Scientist: The target is a cytotoxin from Actinomycetota, possibly a single domain of it: MPYKLVLAPSFKKAYAKLGKKEQAQVENKIRQLAIDPWHPSLRVKHIRASREFECSVNMDVRIAFKFEEGHLILLLDVDHHDALLRRRTRR

The starting nanobody, numbered sequentially along its chain, is: QLQLVESGGGLVQAGGSMRLSCAASGSIINILMGWHRQAPGKQRELVAAIVNDDTKHDDSVKGRFTISRDNTKNTVYLQMNSLKVEDTAVYYCARHDITVSIFKTYWGQGTQVTVSS

Colleague: Nothing here is measured, as every structure and every effect on binding is a model's prediction.

Scientist: What does T to K at position 99, in the binder's CDR3, do?

Colleague: It ranks worse than the start. T99 rests against the target's E27, and although lysine might seem a natural partner for glutamate, the variant has no reliable predicted placement. The contacts leave the reason open.

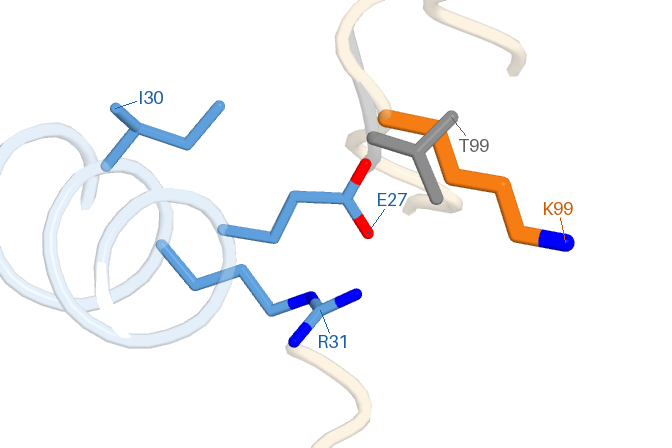
T to K at position 99, with the old side chain gray, the new one orange, and target residues E27, I30 and R31 blue. Throughout, dashed lines are the polar contacts of just the one model drawn; the text counts only contacts that most of the models share.

Scientist: And N to K at position 30, in CDR1?

Colleague: Predicted affinity is about the same, so the start remains the running best. Both residues make a backbone hydrogen bond with the target's R31, which probably depends little on the side chain.

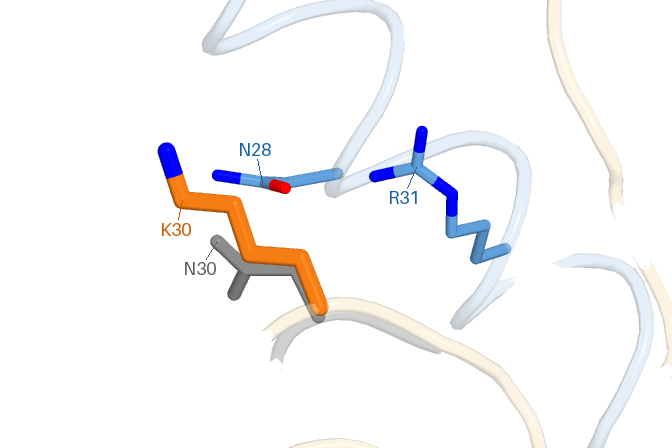
N to K at position 30, with target residues N28 and R31.

Scientist: What about A to F at position 49, in CDR2?

Colleague: That is expected to be a weaker binder. A49 touches the target's I35, and with phenylalanine the binding geometry becomes uncertain. A ring may not fit where a methyl group does.

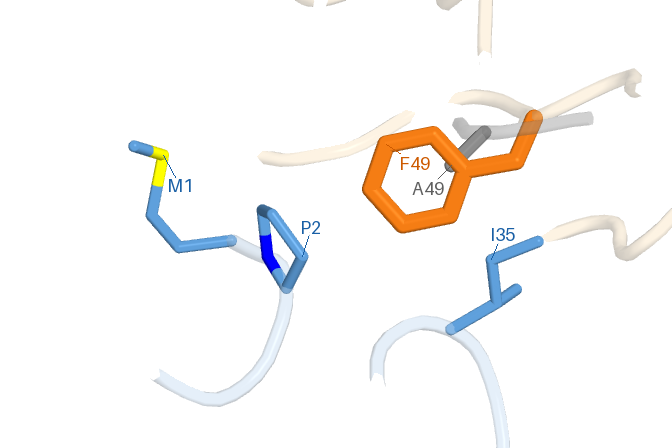
A to F at position 49, with target residues M1, P2 and I35.

Scientist: How does D to F at position 54, also in CDR2, fare?

Colleague: It ranks far better and becomes the running best. Aspartate hydrogen bonds to the target's Q32 and touches H39. Phenylalanine gives up that bond but lies against Q32, I35, D36, H39 and L42. The likely gain is covering nonpolar surface on I35 and L42.

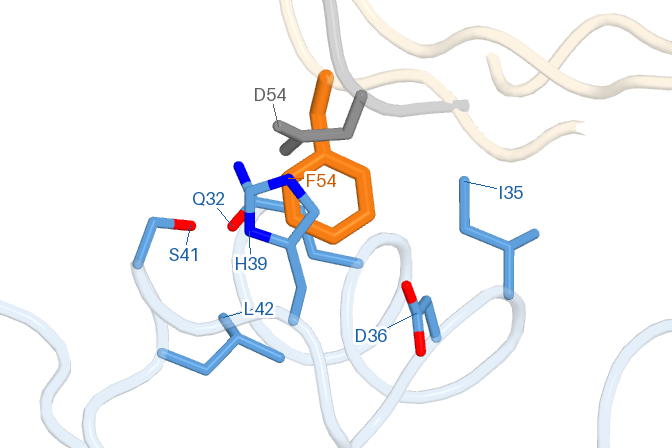
D to F at position 54, with target residues Q32, I35, D36, H39 and L42.

Scientist: With F54 kept, what does I to P at position 98, in CDR3, do?

Colleague: It is predicted to destabilize the complex greatly. I98 sits against the target's helical I30 and R31 and makes a backbone hydrogen bond with R31. The proline variant cannot be placed confidently. Proline restricts the backbone and lacks an amide hydrogen, so it may disturb both loop shape and packing.

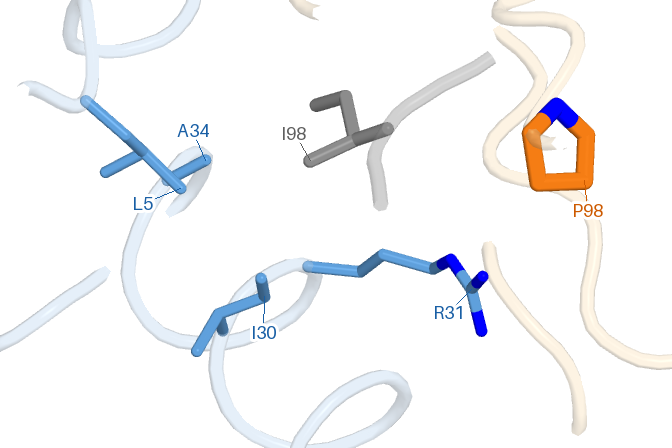
I to P at position 98, laid onto the earlier pose, with target residues L5, I30, R31 and A34.

Scientist: Suppose we combine T to I at position 55, I to T at position 98 and T to V at position 99?

Colleague: The variant ranks far worse. In CDR2, T55 only grazes the target's H39, and the isoleucine finds no lasting partner. T98 meets the target's L5 instead of I30 and R31, while V99 shifts from E27 to R31. The binder's V100 loses its contact with Y15 and its backbone bond with E27. CDR3 seems to slip, outweighing gains such as a salt bridge from the binder's K56 to D36.

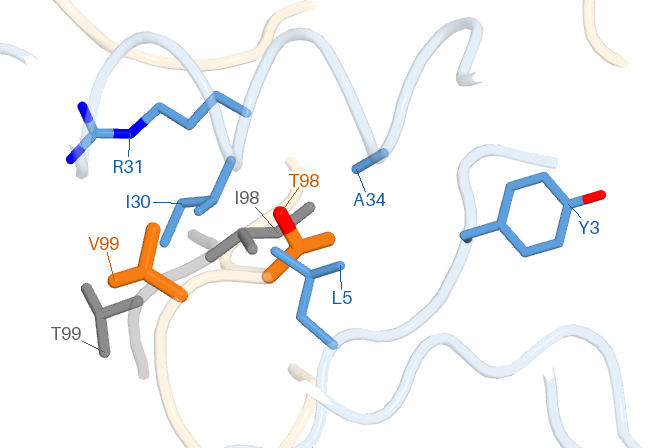
I to T at position 98 and T to V at position 99, with the old binder laid onto the new pose near target residues L5, I30 and R31.

Scientist: What about N to Q at position 30, F to N at position 54 and I to Y at position 98?

Colleague: Predicted affinity is much lower, and no dependable arrangement emerges. The old residues supply backbone bonds with the target's R31 and broad packing around I35, but the loss cannot be divided among the mutations.

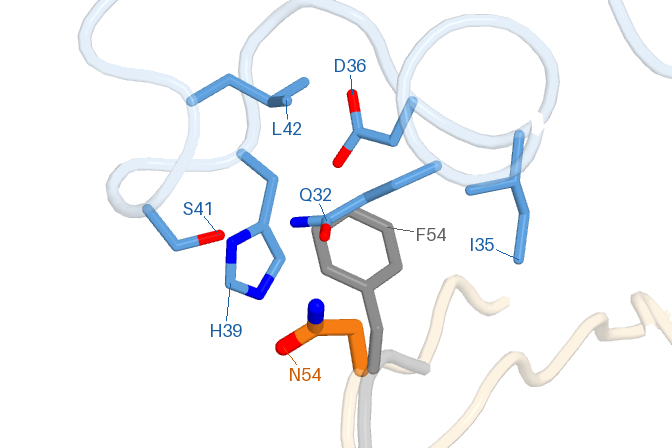
F to N at position 54, with target residues Q32, I35, H39 and L42.

Scientist: And N to I at position 30, L to W at position 32 and V to L at position 100?

Colleague: This ranks far worse, with the binder's position unresolved. In the running best, N30 bonds with the target's R31, L32 in CDR1 touches R31 and I35, and V100 in CDR3 fits against L7 and Y15. Larger side chains may crowd these sites, though no mutation is isolated.

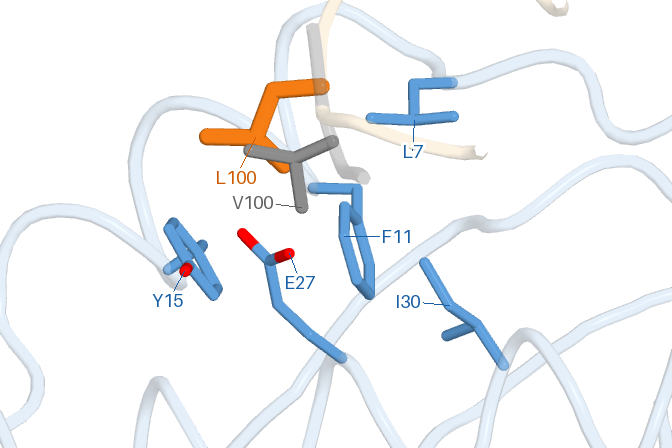
V to L at position 100, with target residues L7, F11, Y15 and E27.

Scientist: What does I to T at position 102, in CDR3, change?

Colleague: The ranking hardly moves, so I102 stays. Neither residue keeps in touch with the target. Elsewhere, the binder's K56 gains a salt bridge with the target's D36 and its W107 reaches M1, without evident benefit.

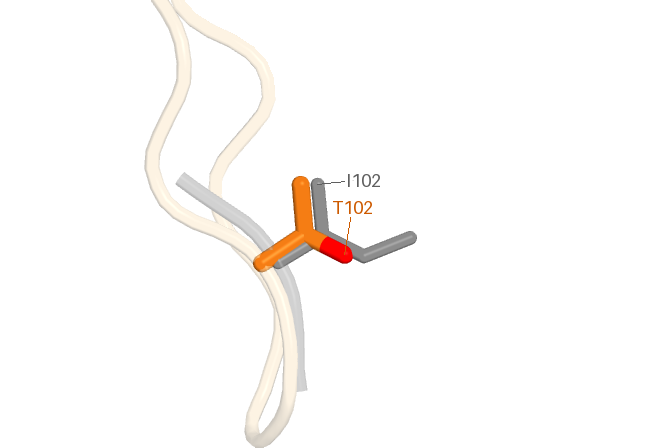
I to T at position 102, with no target residue near enough to draw.

Scientist: And F to N at position 54 by itself?

Colleague: A much weaker binder is expected. Asparagine hydrogen bonds to the target's Q32 and H39 but loses the ring's contacts with I35, D36 and L42. Polar bonds apparently cannot replace that coverage.

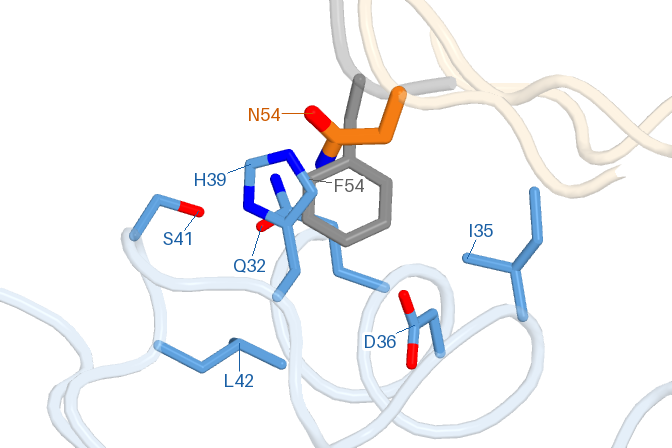
F to N at position 54, with target residues Q32, I35, D36, H39 and L42.

Scientist: How about F to Y at position 54?

Colleague: It ranks worse, so F54 stays. Tyrosine keeps the same neighbors and adds a hydrogen bond to the backbone of the target's D36, which also gains a salt bridge with the binder's K56. These contacts don't explain the drop, though stripping water from the hydroxyl may be costly.

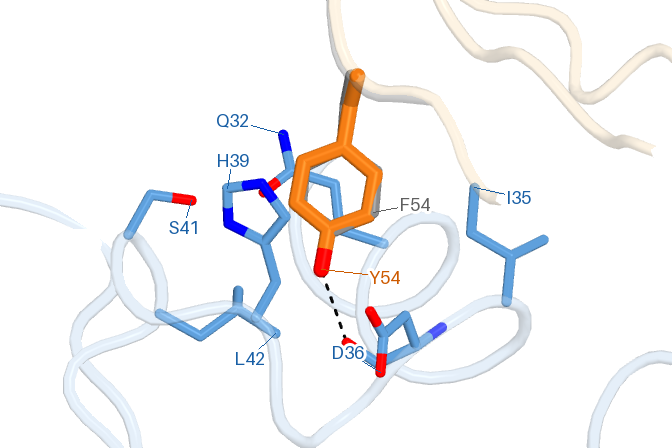
F to Y at position 54, with target residues Q32, I35, D36, H39 and L42.

Scientist: What happens with L to V at position 32, K to Y at position 56 and F to Y at position 103?

Colleague: Together they are predicted to stabilize the complex, and this becomes the running best. V32 keeps leucine's contacts with the target's R31 and I35. In CDR2, Y56 covers I35 and D36, where lysine meets only D36. In CDR3, F103 has no lasting contact, whereas Y103 lies along the target's Y3 and K4 and hydrogen bonds to the backbone of P2 and Y3. Either tyrosine could help, but the credit belongs to the set.

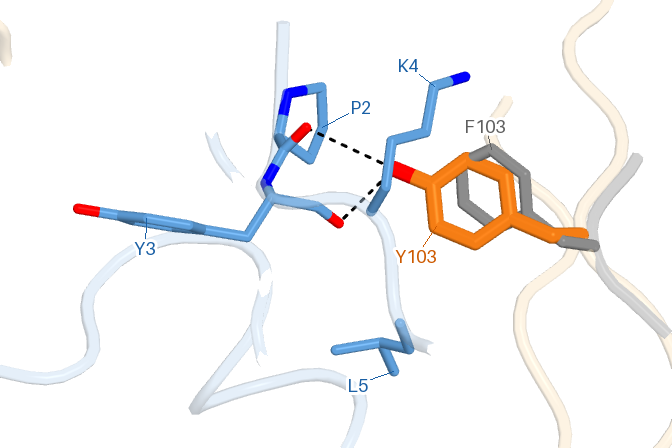
F to Y at position 103, with target residues P2, Y3, K4 and L5.

Scientist: From there, what about F to N at position 54, Y to F at position 56 and T to V at position 105?

Colleague: Predicted affinity is far lower. N54 retains only the target's Q32 and H39, and F56 merely brushes I35. Position 105 in CDR3 loses its faint touch on M1, and the binder's Y103 loses its bonds to the target backbone. Since N54 is costly alone, it probably contributes here.

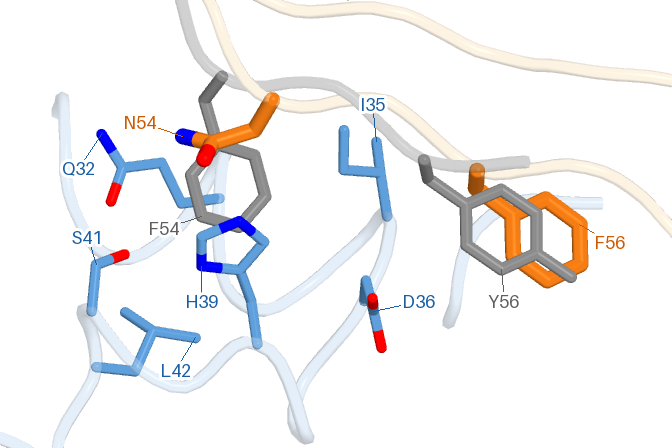
F to N at position 54 and Y to F at position 56, with target residues Q32, I35, D36 and H39.

Scientist: And A to V at position 49, I to L at position 98 and Y to W at position 103?

Colleague: That variant ranks far worse and has no trustworthy pose. It replaces residues that meet the target's I35, its I30 and R31, and its N-terminal stretch, respectively. The swaps look conservative, but valine adds bulk, leucine moves a branch and tryptophan lacks the hydroxyl. Any of these could matter.

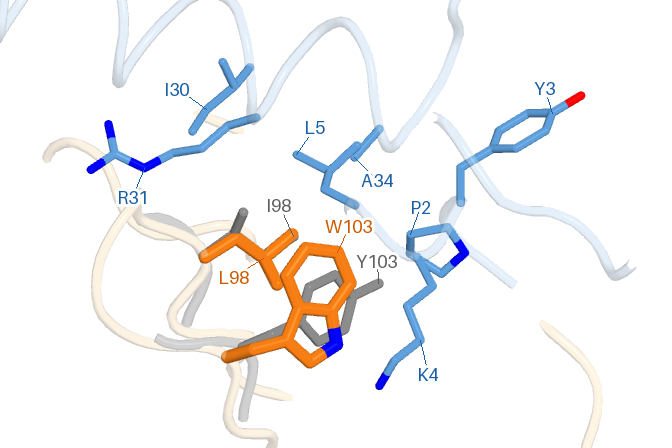
Y to W at position 103 and I to L at position 98, with target residues P2, Y3, K4, I30 and R31.

Scientist: What does T to H at position 99 do?

Colleague: It ranks about level, so T99 stays. Histidine trades contact with the target's E27 for a hydrogen bond to R31, while the binder's Y103 loses its bond to the P2 backbone. The changes may cancel.

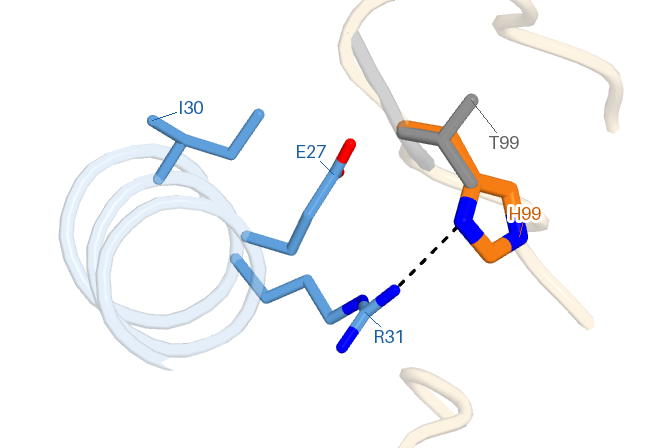
T to H at position 99, with target residues E27, I30 and R31.

Scientist: How about A to W at position 49, V to T at position 51 and H to I at position 96?

Colleague: They are predicted to destabilize the complex severely, leaving its geometry in doubt. Beforehand, A49 touches the target's I35, V51 in CDR2 meets R31, and H96 in CDR3 meets P2. Crowding at position 49 would fit the phenylalanine and valine variants, but the other mutations may share the blame.

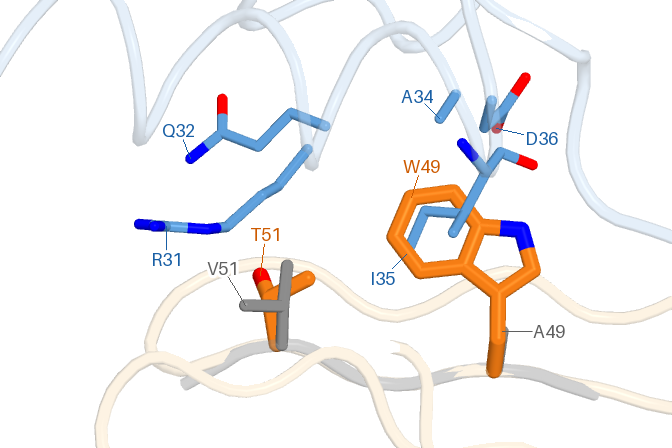
A to W at position 49 and V to T at position 51, laid onto the earlier pose, with target residues R31, Q32 and I35.

Scientist: Which design is best overall?

Colleague: The one carrying V32, F54, Y56 and Y103, which has a confidently predicted interface and ranks far better than the start: QLQLVESGGGLVQAGGSMRLSCAASGSIINIVMGWHRQAPGKQRELVAAIVNDFTYHDDSVKGRFTISRDNTKNTVYLQMNSLKVEDTAVYYCARHDITVSIYKTYWGQGTQVTVSS

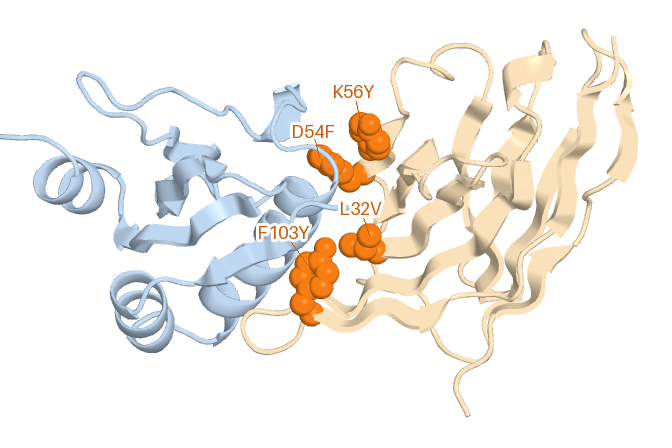
The final complex, with the target pale blue, the binder pale orange and side chains that differ from the start as orange spheres.

Scientist: So what does this target want from a binder?

Colleague: Most clearly, the predictions favor phenylalanine at binder position 54, spread over the target's I35, H39 and L42. Tyrosine is worse there, and aspartate or asparagine far worse. They favor keeping I98 against the target's I30 and R31, and probably V100 against L7 and Y15, along with their backbone hydrogen bonds. V32, Y56 and Y103 are favored as a group, with the tyrosines reaching the target's I35 and N-terminal stretch. Lysine at binder position 30, histidine at 99 and threonine at 102 are tolerated. The predictions argue against bulk at 49, proline at 98, lysine at 99, and trading broad packing at 54 for hydrogen bonds.